# Tuning a nanobody against a bacterial toxin, swap by swap

The target was a bacterial toxin, possibly just one domain of it: MIVWDEKKNIKLKLERNISFETVSDIILNKQYLDILDNPSRADQNLFVIEVNKYIYAVPFIIDKESNIVLKTIFPSRKLNKKYGGKND

The starting binder was a 122-residue nanobody: QVQLVESGGGLVQAGGSLRLSCAASGRGFRVLVMGWFRQAPGKERDIVAAISLSSGSTYYADSVKGRFTISRDNAKNTVYLQMNSLKPEDTAVYYCNANVRPLRTGNEGISWGQGTQVTVSS

The toxin's site comprised the helical residues Glu6, Lys7, Ile10, Lys11, Lys13, Leu14, Glu15 and Arg16, plus the loop residues Asn17, Ser19 and Asn52. Numbering runs sequentially along each chain, without an antibody scheme.

Every structure and binding effect here was computed, not measured. Each candidate was compared with the parent sequence, the best design up to that point. The starting nanobody had no reliable pose, so its contacts were unknown.

## 1. S52T + S57H

Two CDR2 serines became a branched threonine and a bulkier histidine. Together, the swaps decreased predicted affinity. The pose remained uncertain, and neither could be blamed individually.

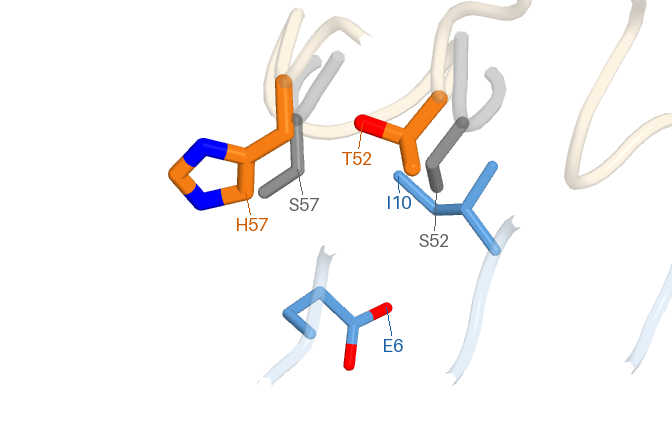
S52T + S57H with toxin Glu6 and Ile10; close-ups show old side chains in gray, new ones in orange and toxin residues in blue. These views use one predicted model apiece and draw its polar contacts as dashes; the discussion ignores those that don't recur across predictions.

## 2. A50V + I110A

This pair enlarged Ala50 in CDR2 and trimmed Ile110 in CDR3. The model marked it as probably a worse binder. No dependable pose emerged to explain why.

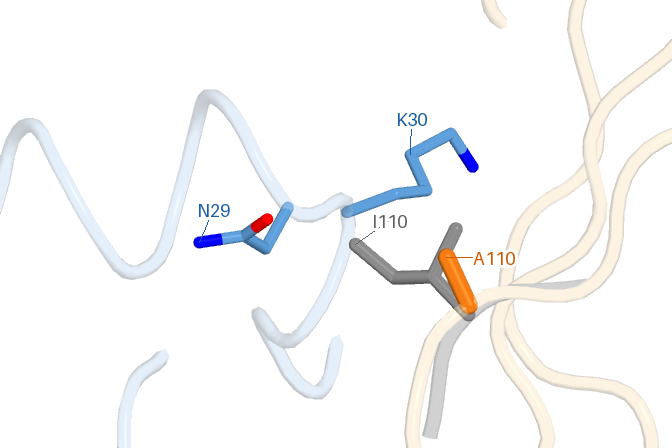
I110A with toxin Asn29 and Lys30, the old binder laid onto the new pose.

## 3. S52T

Tried alone, threonine kept Ser52's hydroxyl and added a methyl group. The computed effect was unfavorable. This swap could therefore have contributed to the first candidate's decline, though no contacts revealed how.

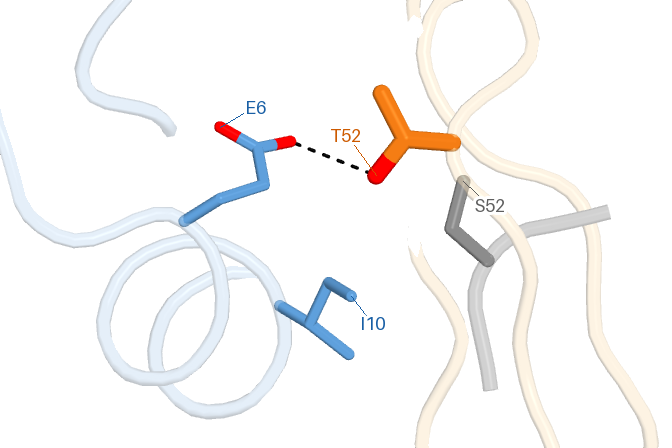
S52T with toxin Glu6 and Ile10.

## 4. Y59Q + G109H

CDR2 lost the aromatic ring of Tyr59, while flexible Gly109 in CDR3 gained a side chain. This variant was predicted to bind more weakly than its parent. Its placement stayed unresolved, as did the cause.

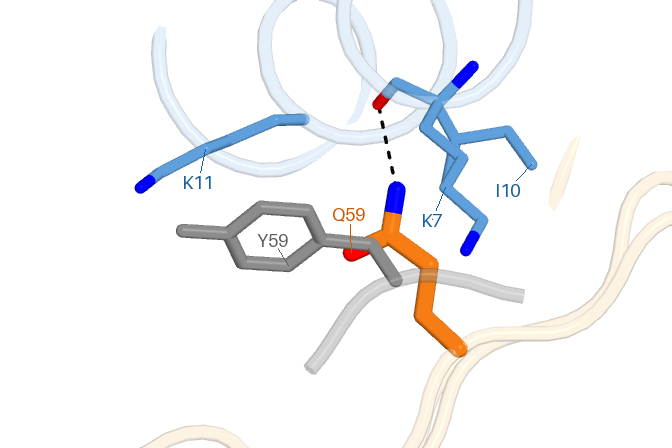
Y59Q with toxin Lys7, Ile10 and Lys11.

## 5. N107Y

In CDR3, the small amide of Asn107 became an aromatic ring. The change left predicted affinity about the same. Tyr107 found no lasting contact with the toxin, which may be why its extra surface brought nothing.

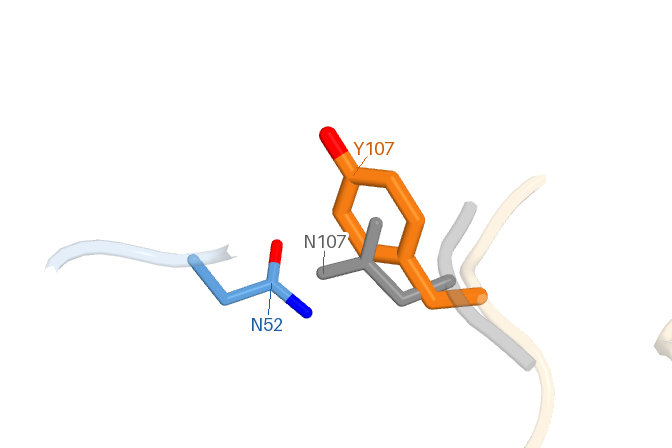
N107Y with toxin Asn52.

## 6. N107E

The same asparagine became a negatively charged glutamate. By prediction, this was probably a neutral change, and the pose was still uncertain. Neither bulk nor negative charge had helped here.

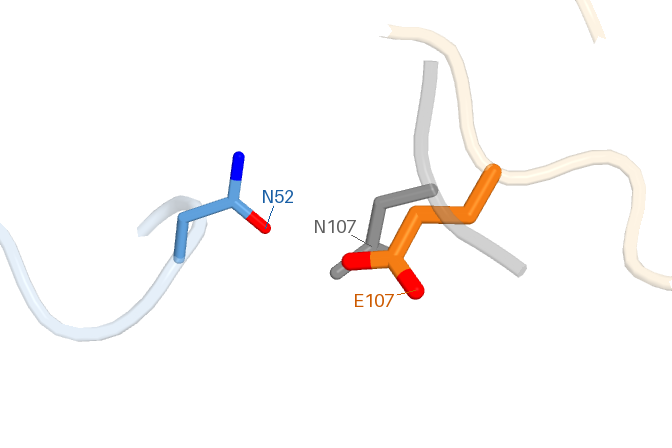
N107E with toxin Asn52.

## 7. V33I

Val33 in CDR1 grew by one carbon while staying branched and hydrophobic. The swap had no clear computed effect. The extra carbon seemed tolerated but did not settle the pose.

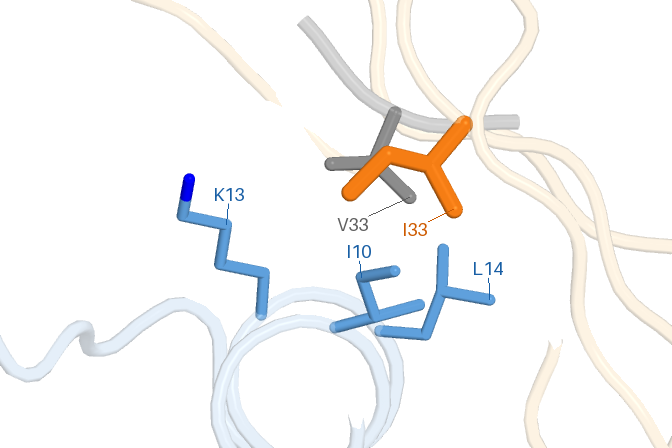
V33I with toxin Ile10, Lys13 and Leu14.

## 8. S52R + A98G

Ser52 became a long, positive arginine, and Ala98 in CDR3 lost its methyl group. Binding was modelled as neither stronger nor weaker, again without a trustworthy pose. The swaps may each have been neutral or may have cancelled out.

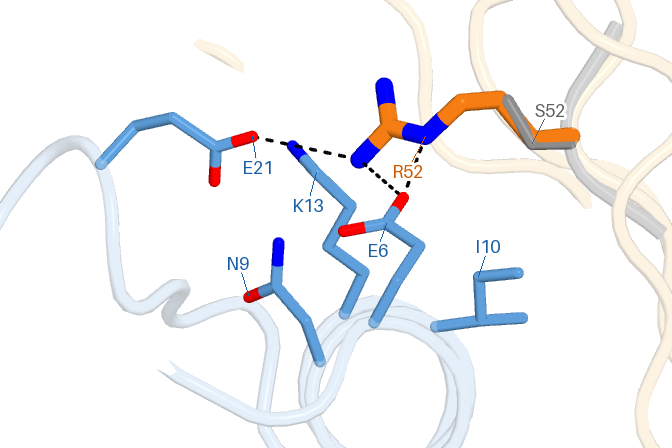
S52R with toxin Glu6, Asn9, Ile10, Lys13 and Glu21.

## 9. A50W + Y59Q

Within CDR2, Ala50 became a bulky tryptophan and Tyr59 a glutamine. The pair lowered predicted affinity, with no reliable contacts to explain it. Both positions had now featured in two unfavorable pairs, but neither had been changed alone.

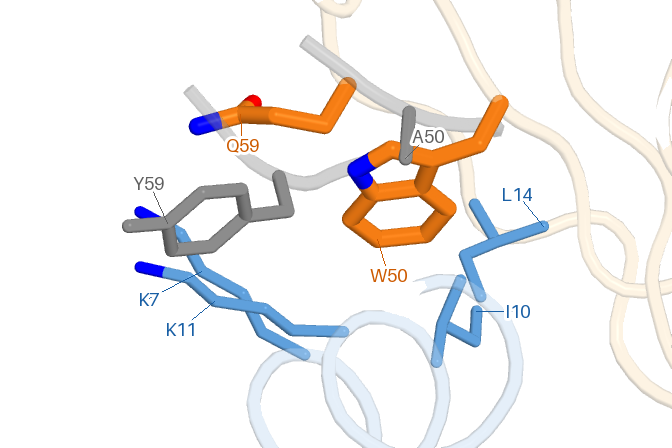
A50W + Y59Q with toxin Lys7, Ile10, Lys11 and Leu14.

## 10. S57I + G109F

Two small residues of the starting sequence, Ser57 in CDR2 and Gly109 in CDR3, became large and hydrophobic. The model rated this as probably a far better binder, and it became the parent sequence.

A credible pose appeared, with Ile57 resting against toxin Glu6 and Phe109 just grazing toxin Asn17. Isoleucine can pack on the carbon portion of a glutamate, while replacing glycine may restrict a loop's motion. Either could have helped, since the swaps were never separated.

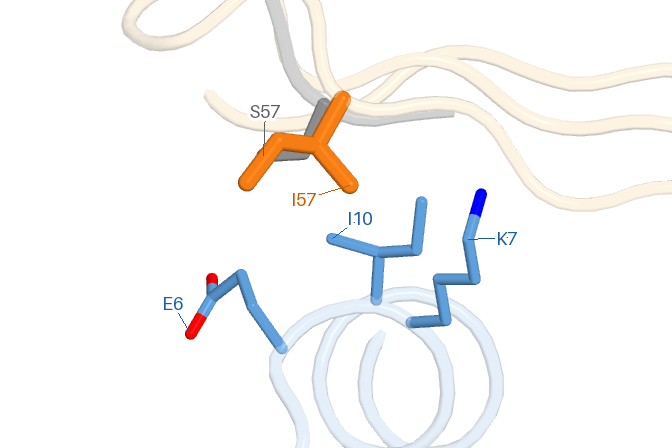
S57I with toxin Glu6, Lys7 and Ile10.

## 11. V33A

This swap shortened Val33, which in the new parent lay against toxin Ile10, Lys13 and Leu14. The predicted effect was unfavorable. Ala33 reached only Leu14, suggesting that it was too small to cover this hydrophobic stretch of helix.

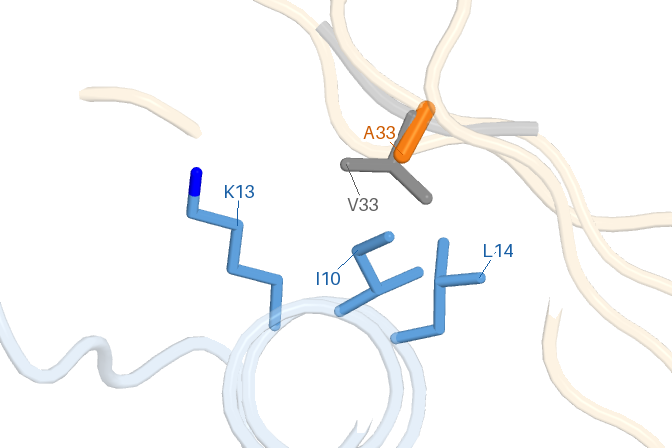
V33A with toxin Ile10, Lys13 and Leu14.

## 12. N97F

Phenylalanine replaced Asn97 in CDR3, which had packed against toxin Leu14 and hydrogen-bonded to its backbone. The variant was predicted to bind far more weakly, and its pose became unreliable. A phenyl ring cannot supply that hydrogen bond and may also have been too large for the space.

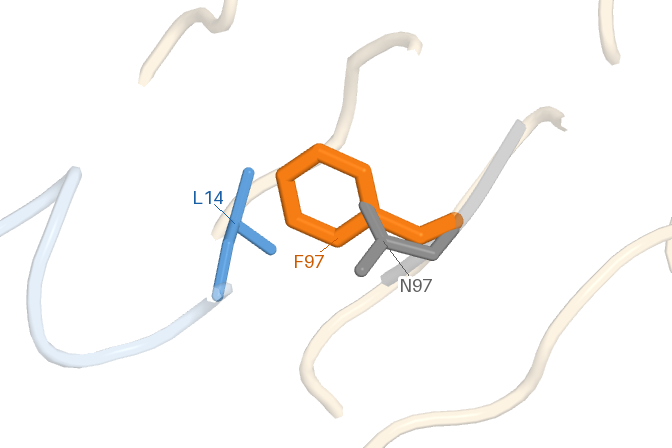
N97F with toxin Leu14, the variant laid onto the earlier design's pose.

## 13. S52D

Binder Ser52, which only brushed toxin Ile10, became aspartate. The change increased predicted affinity and was carried forward.

Asp52 packed against Ile10, and binder Asn107 gained a hydrogen bond to toxin Asn52, although binder Val33 lost touch with Ile10. The new carboxylate also sat near toxin Glu6, where like charges should repel. A small shift in pose may have outweighed that cost, but the contacts do not fully explain the gain. Extra size alone seems insufficient, since threonine had hurt the starting sequence.

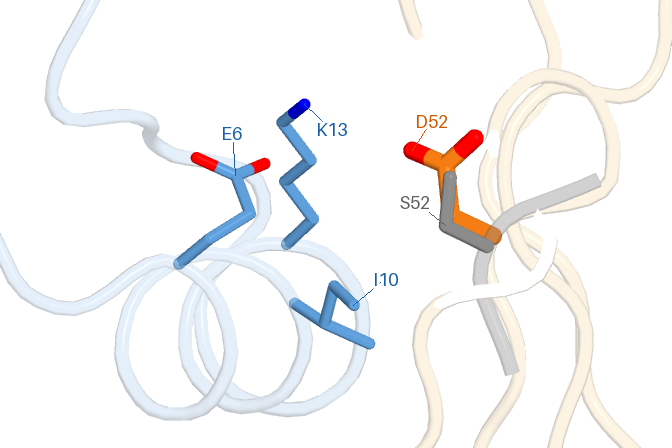
S52D with toxin Glu6, Ile10 and Lys13.

## 14. A50I + N99R

Ala50, in faint contact with toxin Ile10 and Leu14, became isoleucine. Arginine replaced Asn99 in CDR3, which had packed on toxin Lys13 and hydrogen-bonded to both its backbone and toxin Asn17.

The model marked the pair as probably a far worse binder, with no dependable pose. Crowding at position 50 or positive charge near Lys13 could have been responsible.

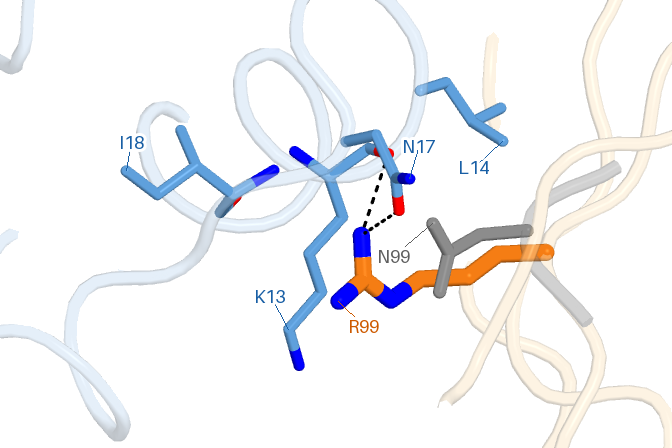
N99R with toxin Lys13, Leu14, Asn17 and Ile18.

## 15. N99Y

Asn99, with its hydrogen bonds to toxin Lys13 and Asn17, now became tyrosine. The computed effect was favorable, and this candidate became the parent sequence.

Tyr99 gave up those bonds and packed against both residues, while binder Val33 lost its contact with Lys13. A broad ring lying along the lysine's carbon chain and the asparagine's amide apparently offered more than the polar contacts had.

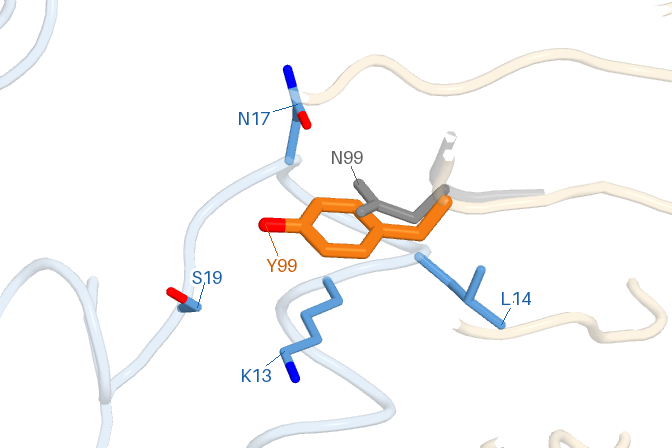
N99Y with toxin Lys13, Leu14, Asn17 and Ser19.

## 16. Y99E

Glutamate replaced the ring lying against toxin Lys13 and Asn17. This variant was predicted to be a weaker binder than its parent.

Glu99 still packed on Lys13, but formed no salt bridge and lost Asn17. Elsewhere, binder Tyr59 gained contact with toxin Lys7, while binder Asn107 lost its bond to toxin Asn52. Coverage seemed to matter more here than opposite charge.

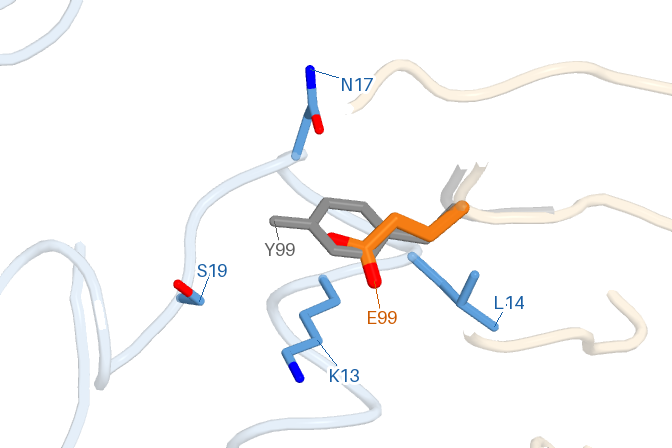
Y99E with toxin Lys13, Leu14, Asn17 and Ser19.

## 17. A50R

Ala50, at the edge of toxin Ile10 and Leu14, became arginine. The change sharply decreased predicted affinity and left the pose uncertain. A long, charged side chain probably fitted poorly against this hydrophobic patch. Limited room would also be consistent with the unfavorable pairs containing valine, tryptophan or isoleucine here.

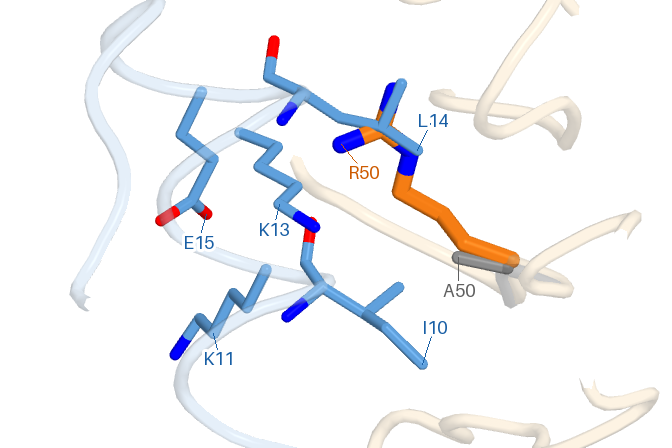
A50R with toxin Ile10, Lys11, Lys13, Leu14 and Glu15, the variant laid onto the earlier design's pose.

## 18. Y99W + F109I

Tyr99, against toxin Lys13 and Asn17, became tryptophan, and Phe109, skimming Asn17, became isoleucine. By prediction, the pair was probably neutral, so the parent stayed.

Trp99 kept both contacts, reached toxin Ser19 and hydrogen-bonded to Asn17, while Ile109 remained peripheral. The added contacts brought no net gain, though one swap might have offset the other.

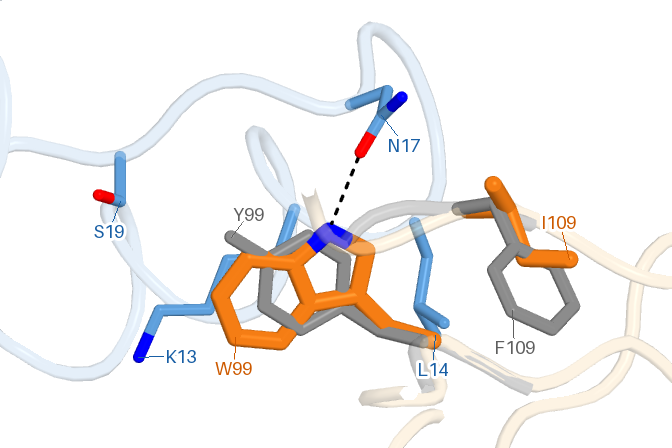
Y99W + F109I with toxin Lys13, Leu14, Asn17 and Ser19.

## 19. N107S

Binder Asn107, hydrogen-bonded to toxin Asn52, was shortened to serine. The swap had no clear computed effect and was not kept. Ser107 made no persistent contact, so that bond was probably worth little.

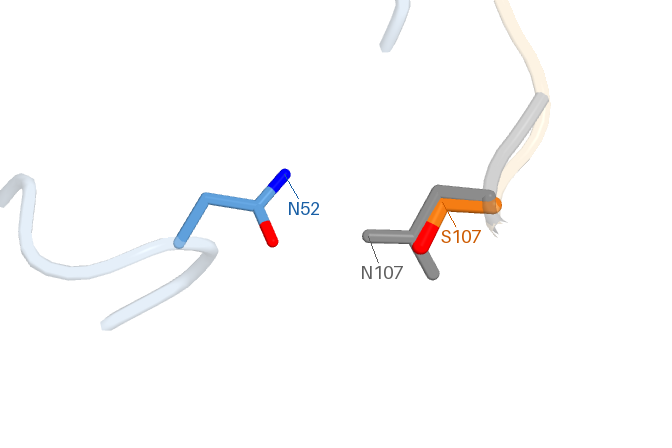
N107S with toxin Asn52.

## What the toxin asks of a binder

The best design carried S52D + S57I + N99Y + G109F and was predicted to bind far better than the start, with a confidently modelled interface.

Its sequence was: QVQLVESGGGLVQAGGSLRLSCAASGRGFRVLVMGWFRQAPGKERDIVAAIDLSSGITYYADSVKGRFTISRDNAKNTVYLQMNSLKPEDTAVYYCNAYVRPLRTGNEFISWGQGTQVTVSS

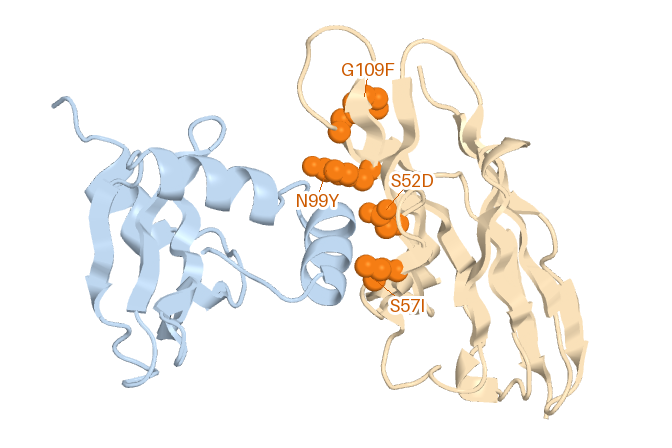
The whole final complex, with the toxin in pale blue, the binder in pale orange and side chains that differ from the start as orange spheres.

The predictions favored covering the toxin's helix around Ile10 and Leu14. Binder Val33, Phe37 and Ile110 packed on Leu14, as did Asn97, which also bonded to its backbone. Ile57 covered toxin Glu6 and Ile10, and Asp52 touched Ile10 despite the nearby like charge. Binder Ile47 and Tyr59 lay against toxin Lys11, while the backbones of Thr58 and Glu108 hydrogen-bonded to toxin Lys7 and Asn17, respectively.

For the binder's side chains, the predictions favored a branched hydrophobe at 33, a small residue at 50, aspartate at 52, asparagine at 97 and an aromatic ring at 99, spanning toxin Lys13 and Asn17. Hydrophobic residues at 57 and 109 helped as a pair, and position 107 was tolerant. They argued against shrinking Val33, putting bulk at 50 or 97, and trading the ring at 99 for a charge.